# Side-chain changes in a nanobody against ribosomal protein L17

The target is bacterial 50S ribosomal protein L17: MRHRKKGRRLGRFSSEKNALMRNLLTSLFKYESVITTEAKAKELIPVAEKVISIARKQDINAIRRVSGIIYEKEVASKIFSSTDLFRKESGHFHVYKLGVRQGDGAPLVKIALIK

The starting binder is a nanobody, numbered sequentially rather than by an antibody scheme: QVQLQESGGGLVQPGGSLRLSCAASGFTILDAVMGWFRQAPGKEREFVAASDFSYGVTNYADSVKGRFTISTDNAKNTVYLQMNSLNSGDTAVYYCAALTSDGGRILRPEEYDYWGQGTQVTVSS

Computed backbone of the complex, before any changes:
């Protein structure tokens, strides 16, 4: 039970929030950067690091799990083929502050993949 | 019972192209990760490319990325390796392999369950 609860926590966003997170993840790996709010970036980065950690195993189970998270097959393939992602254990992203969004004043950031 | 048969190797000039085929029998290639490995004289067998065609996920070694493409013809139960822009470093015996264990690591040749006998690719010098 304990292991299932921990693993299930990683995938337990609401269906709307899950779709947003997966779109941001897919874009982040596809373009190696994404612009979003600081609040979303704080949620996104640990999940993106987990995707890299899963892919590092380079096994059939890793393929299945990453394919369930990343929408585009070409992006998932890119992740598995990017050997420089697997040289370090973590710290693959840098956050650049971009000011505030007009309208609601939400802080904006750019997340960039650091190889 | 399970058999993998490579073909399409040969002699090619630098900058040339070659297409390797791997015909599989005794299992459906969609049920496995299909891989290509190569072994140059005096060297260990090294990873070239692999694909889980059911999930559409492909992995290429850095040395071949952008030049080689793995693909399939599911109706023929056959995997292909299209090799472009060949250079002398690509000279090797090329092997097709199948990995069927869920915990098997796709980059590790010792974890693949089935192997073909290999086809020679020689890039002339």
């Amino acid at each position: 039970m304990r292991h299932r609860k921990k693993g299930r926590r990683l995938g337990r966003f609401s269906s709307e929030k899950n779709a947003l997170m997966r779109n941001l993840l897919t874009s982040l790996f596809k373009y190696e950067s994404v612009i979003t709010t600081e609040a979303k970036a704080k949620e996104l980065i640990p999940v993106a690091e987990k995707v890299i950690s899963i892919a590092r195993k380079q096994d059939i189970n890793a393929i299945r799990r990453v394919s369930g998270i990343i929408y585009e097959k070409e992006v998932a393939s890119k992740i598995f083929s990017s050997t420089d992602l697997f040289r370090k254990e973590s710290g693959h992203f840098h956050v650049y502050k971009l000011g505030v969004r007009q309208g609601d004043g939400a802080p904006l950031v750019k997340i960039a993949l650091i190889k | 019972q399970v058999q993998l048969q490579e073909s399409g190797g040969g002699l090619v000039q630098p900058g040339g192209s070659l297409r390797l085929s791997c015909a599989a029998s005794g299992f459906t290639i969609l049920d496995a990760v299909m891989g290509w490995f190569r072994q140059a004289p005096g060297k260990e067998r090294e990873f070239v490319a692999a694909s889980d065609f059911s999930y559409g996920v492909t992995n290429y070694a850095d040395s071949v990325k952008g030049r080689f493409t793995i693909s399939t013809d599911n109706a023929k139960n056959t995997v292909y390796l299209q090799m472009n822009s060949l250079n002398s470093g690509d000279t090797a015996v090329y092997y097709c392999a199948a990995l069927t264990s869920d915990g098997g690591r796709i980059l590790r040749p010792e974890e693949y369950d089935y192997w073909g006998q290999g086809t020679q690719v020689t890039v002339s010098s």

Every structure and binding outcome described here is computed, not measured.

1. With the starting design as the baseline, the predicted outcome for binder changes Val33→Thr and Val57→Ser is a loss. Val33 in CDR1 originally rests against target Ile60, and Val57 in CDR2 against target Ile63 and Phe80. The variant has no reliable pose, but hydroxyl groups plausibly suit these greasy partners poorly.

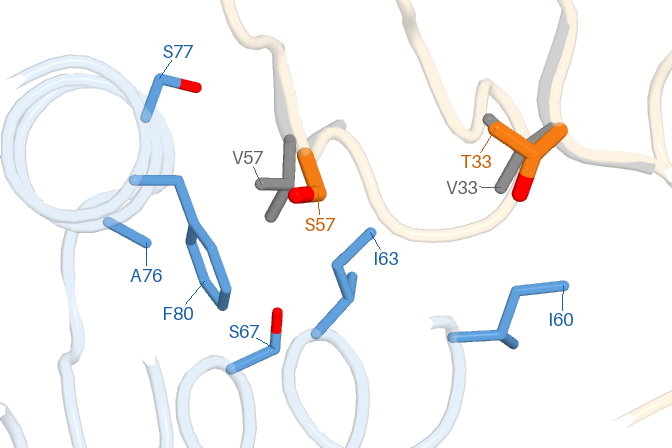
Val33→Thr and Val57→Ser are overlaid on the baseline pose near target Ile60, Ile63 and Phe80, with old side chains gray, new ones orange and target residues blue. Throughout, dashed lines are the polar contacts of just the one model drawn; the discussion ignores those that don't recur across predictions.

2. Asn59→Glu with Gly103→His is predicted to be unfavorable for binding. In CDR2, Asn59 hydrogen-bonds to target Gln58 and the backbone of target Phe80, while Gly103 in CDR3 only grazes the target. The variant cannot be placed confidently. Glutamate lacks asparagine's hydrogen-bond donor, which may matter, although the bulky histidine could also contribute.

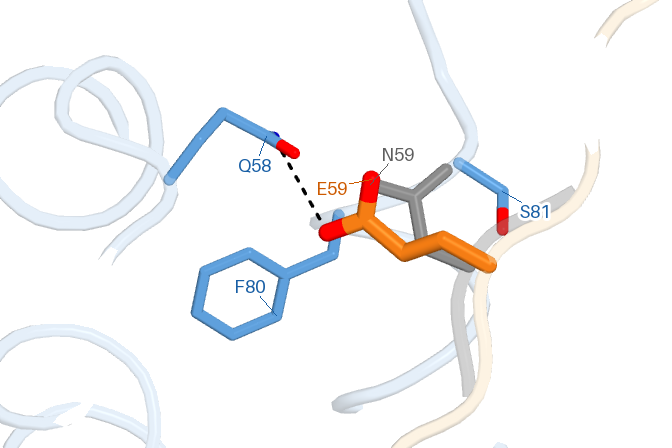
Asn59→Glu is shown with target Gln58, Phe80 and Ser81.

3. Introducing Val57→Thr and Asn59→Glu into the binder lowers its predicted affinity. Both original residues lie against target Phe80, and their replacements' contacts are uncertain. Threonine keeps valine's shape but adds polarity, and glutamate adds charge, probably a poor combination beside an aromatic ring.

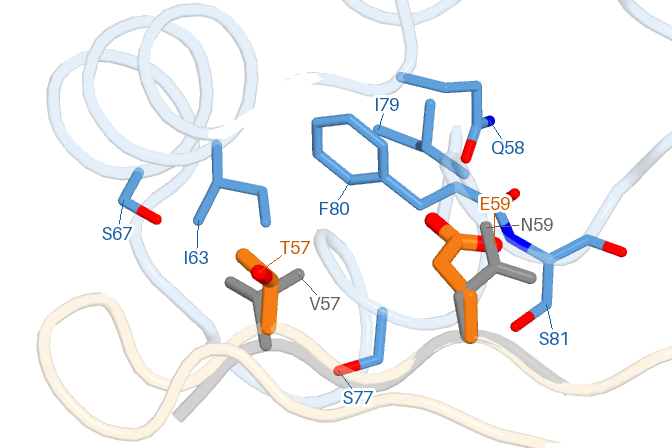
Val57→Thr and Asn59→Glu are overlaid on the baseline pose near target Gln58, Ile63 and Phe80.

4. Judged against the baseline, the variant with Thr58→Val and Gly104→Pro has a looser modelled hold. Binder Thr58 bonds to target Ser77 and Ser81 through its backbone, which valine could in principle also do. Proline may restrict CDR3 where glycine is flexible, but there is no dependable pose to confirm this.

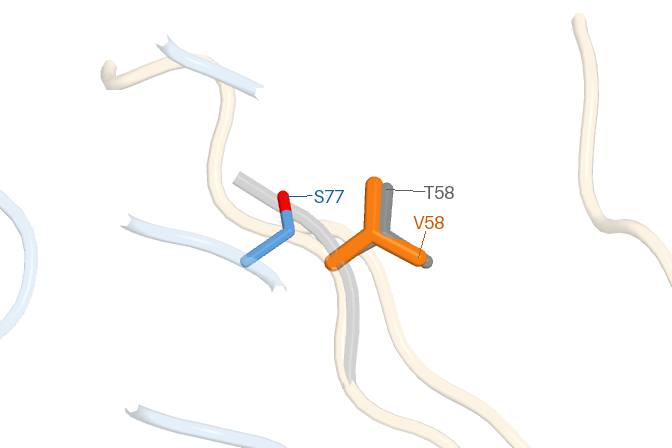
Thr58→Val is overlaid on the baseline pose beside target Ser77.

5. For Asn59→His with Arg105→Val, the computed result is a loss. Arg105 in CDR3 only brushes the target, whereas binder Asn59 bonds to target Gln58 and Phe80. A histidine ring may not reproduce the amide's geometry, though the variant's placement is unresolved and either change could be responsible.

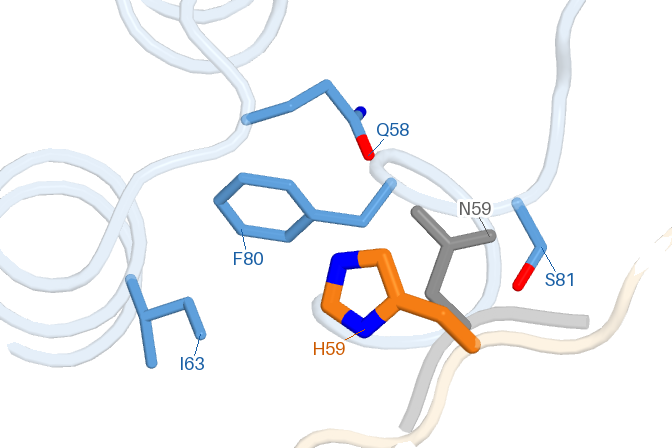
Asn59→His is shown with target Gln58, Ile63, Phe80 and Ser81.

6. Tyr55→Phe with Gly104→Arg is expected to be unfavorable for binding. Tyr55 in CDR2 lies along target Ile63, Arg64 and Ser67 on a helix, while binder Gly104 makes little contact. The changes remove a hydroxyl and put a long, charged side chain where there was none. No trustworthy pose shows which matters.

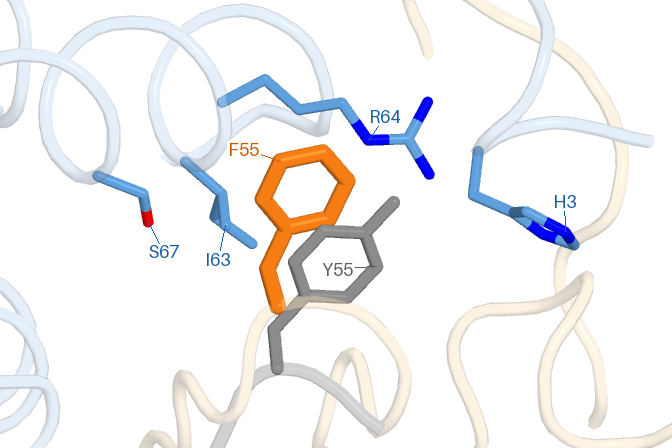
Tyr55→Phe is shown with target Ile63, Arg64 and Ser67.

7. Introducing Asp52→Leu and Gly103→Asn greatly increases predicted affinity. In CDR2, Leu52 meets target Ile63 as aspartate does, but offers it hydrocarbon in place of a charge. Binder Asn103 turns a glancing contact into a hydrogen bond to target Asn61. Either or both may explain the gain, which comes despite binder Ile106 losing contact with target Ile63. Both changes enter the baseline.

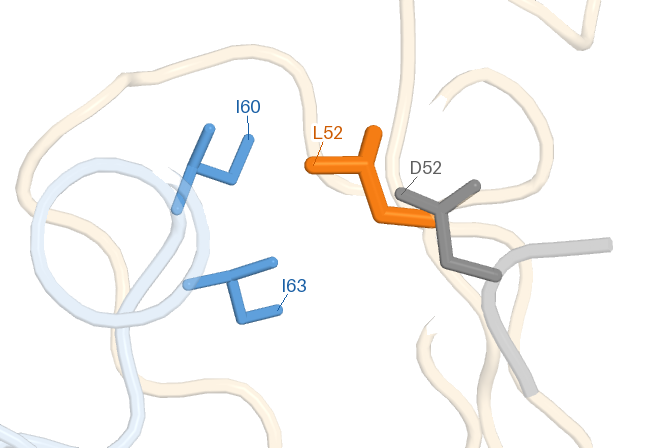
Asp52→Leu is shown with target Ile60 and Ile63.

8. Against this new baseline, Val57→Arg with Ile106→Gly gives a far looser predicted hold. Binder Val57 sits against target Ile63 and Phe80, and Ile106 in CDR3 meets target Gln58 through packing and a backbone hydrogen bond. The new contacts are uncertain, but putting charge on a hydrophobic patch and deleting a packing side chain could both be costly.

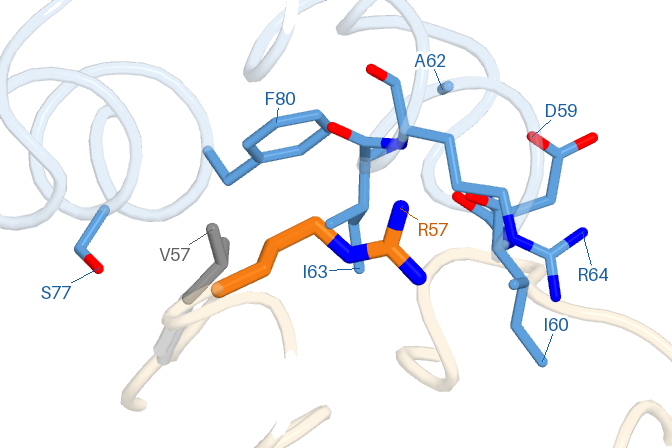
Val57→Arg is overlaid on the baseline pose near target Ile63, Ser77 and Phe80.

9. The predicted outcome for Thr58→Asn with Asp102→Trp is a loss. Both binder positions keep their backbone hydrogen bonds. In CDR3, Trp102 leans on target Ile60 and Arg64, but aspartate's salt bridge to that arginine disappears. The added packing apparently fails to compensate, even with new contacts from binder Tyr55 and Val57, though Asn58 may share the blame.

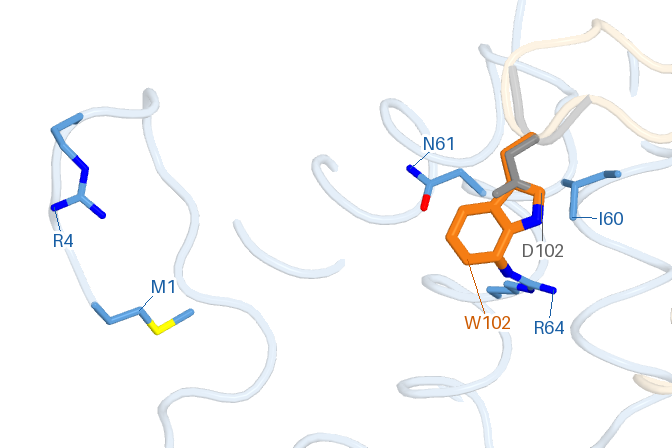
Asp102→Trp is shown with target Ile60, Asn61 and Arg64.

10. Val33→Ile with Gly104→Ala is computed to be strongly unfavorable for binding. Binder Ile33 still touches target Ile60, and Ala104, like glycine, only skims the target, so the contacts do not explain the result. Position 33 may lack room, or CDR3 may need a backbone shape that favors glycine.

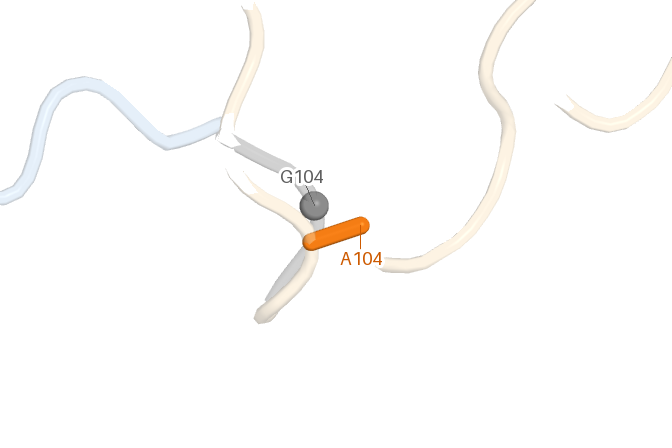
Gly104→Ala is shown, with no target residue close enough to draw.

11. Introducing Leu52→Ile and Gly104→Leu sharply decreases predicted affinity. Binder Leu52 rests on target Ile63 in the baseline, but the variant has no convincing pose. Isoleucine branches nearer the backbone and may fit differently, while leucine at the barely engaged position 104 could distort the loop.

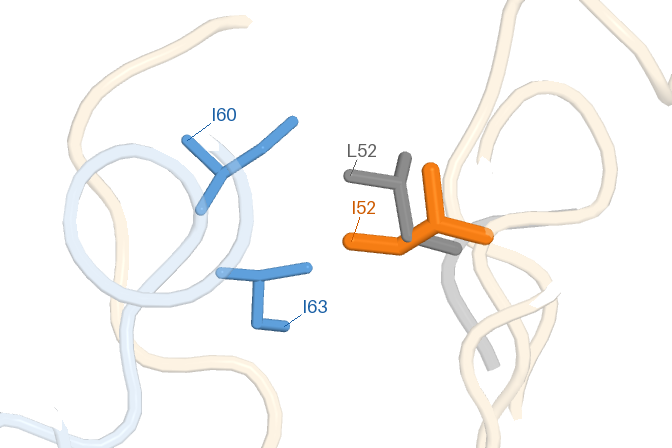
Leu52→Ile is shown with target Ile60 and Ile63.

12. Compared with the baseline, the variant with Tyr55→Arg and Thr58→Ser has a firmer modelled hold. Binder Arg55 retains packing against target Ile63 and Arg64 and adds a hydrogen bond to target Ser67, perhaps offsetting the nearness of two positive charges. Binder Ser58 keeps the backbone bond to target Ser77 but not Ser81, and binder Val57 gains contact with target Ala76. Both changes are carried forward.

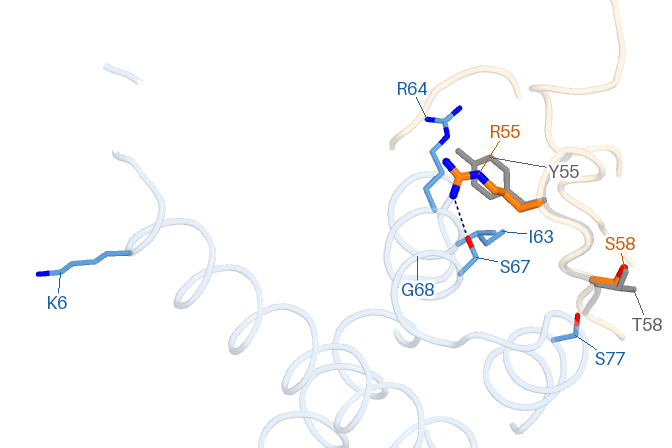
Tyr55→Arg and Thr58→Ser are shown with target Ile63, Arg64, Ser67 and Ser77.

13. For Leu52→Gly with Ser58→His, the predicted result is a large loss. Glycine removes the binder side chain that covers target Ile63, and histidine adds bulk near the backbone bond to target Ser77. Lost hydrophobic packing is a reasonable explanation, although the variant cannot be positioned reliably.

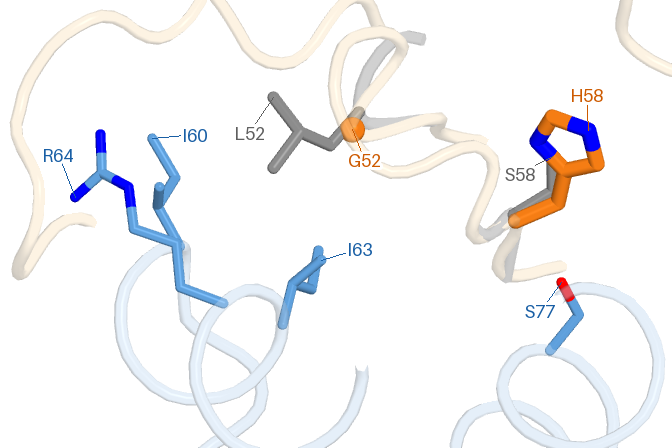
Leu52→Gly and Ser58→His are shown with target Ile60, Ile63 and Ser77.

14. Asp102→Ser with Gly104→Asp is predicted to be unfavorable for binding. Binder Ser102 preserves the backbone bonds to target Ile60 and Asn61, but a hydrogen bond replaces the salt bridge to target Arg64. Binder Asp104 hardly reaches the target. The cost may come from the lost charge pair, the lost glycine or both.

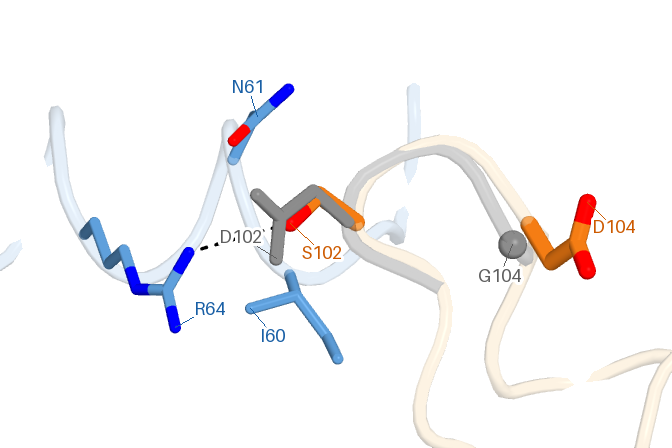
Asp102→Ser and Gly104→Asp are shown with target Ile60, Asn61 and Arg64.

15. Introducing Arg55→Ile and Asp102→Gln leaves predicted affinity about the same. Binder Ile55 stays against target Ile63 and Arg64, giving up the bond to target Ser67 while its backbone bonds to target Lys73. Binder Gln102 exchanges the salt bridge to target Arg64 for a hydrogen bond. Less repulsion may balance less attraction around that arginine. Neither change is kept.

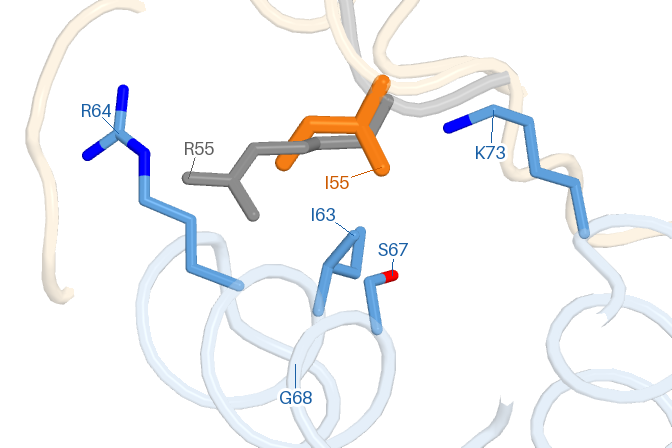
Arg55→Ile is shown with target Ile63, Arg64, Ser67 and Lys73.

16. Judged against the baseline, Arg105→His with Ile106→Tyr gives a firmer predicted hold. In CDR3, His105 settles against target Gln58, which arginine only brushes. Tyr106 keeps isoleucine's contacts, adds a hydrogen bond to target Gln58 and reaches target Ile63. These additions seem to outweigh the contacts lost by binder Val57, Asn59 and Tyr60 with target Ala76, Gln58 and Ser81, respectively. Both changes are kept.

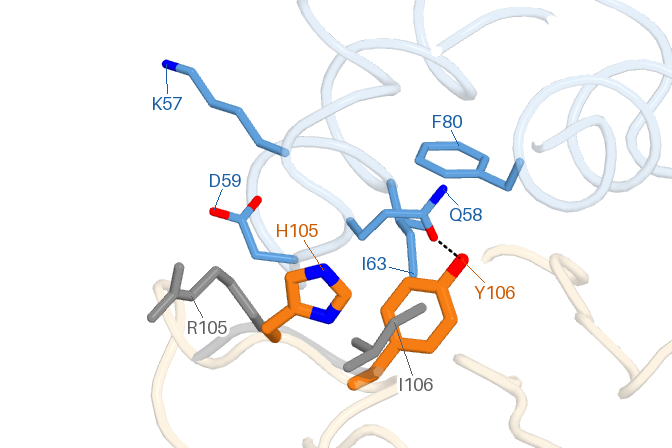
Arg105→His and Ile106→Tyr are shown with target Gln58, Asp59 and Ile63.

The best design combines Asp52→Leu, Tyr55→Arg, Thr58→Ser, Gly103→Asn, Arg105→His and Ile106→Tyr. Its interface is confidently modelled, and it is predicted to bind far better than the starting design.

Its sequence is: QVQLQESGGGLVQPGGSLRLSCAASGFTILDAVMGWFRQAPGKEREFVAASLFSRGVSNYADSVKGRFTISTDNAKNTVYLQMNSLNSGDTAVYYCAALTSDNGHYLRPEEYDYWGQGTQVTVSS

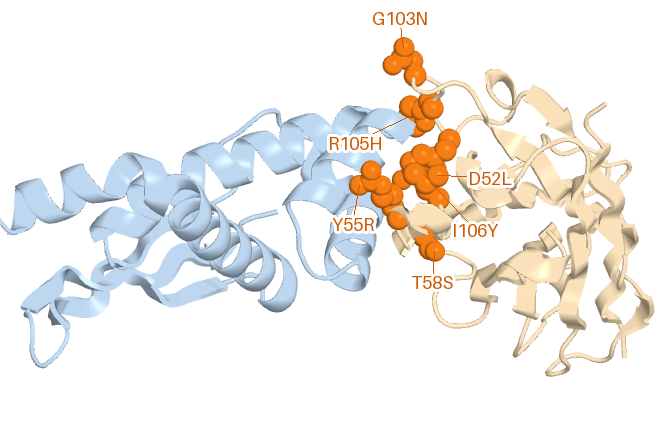
The final complex is shown with the target pale blue, the binder pale orange and side chains that differ from the start as orange spheres.

What this target wants must be inferred from pairs, since no change is tested alone. The predictions favor hydrophobic cover for target Ile60, Ile63 and Phe80, supplied by binder Val33, Leu52 and Val57 and the ring of Tyr106. Around that patch they favor polar partners: binder Asp102 for target Arg64, binder Asn103 for target Asn61, binder Asn59 for the backbone of target Phe80, and binder His105 and Tyr106 for target Gln58. Binder position 55 suits a side chain that packs along the helix, either arginine or, alongside Gln102, isoleucine. Position 58 bonds through its backbone, and a small serine suffices.

The predictions disfavor variants that make binder position 57 polar or charged, replace Asn59 with glutamate or histidine, or strip the side chain from position 52 or 106. Every variant that replaces Gly104 also fares worse, so the safer choice is to keep that glycine, even though it scarcely touches the target.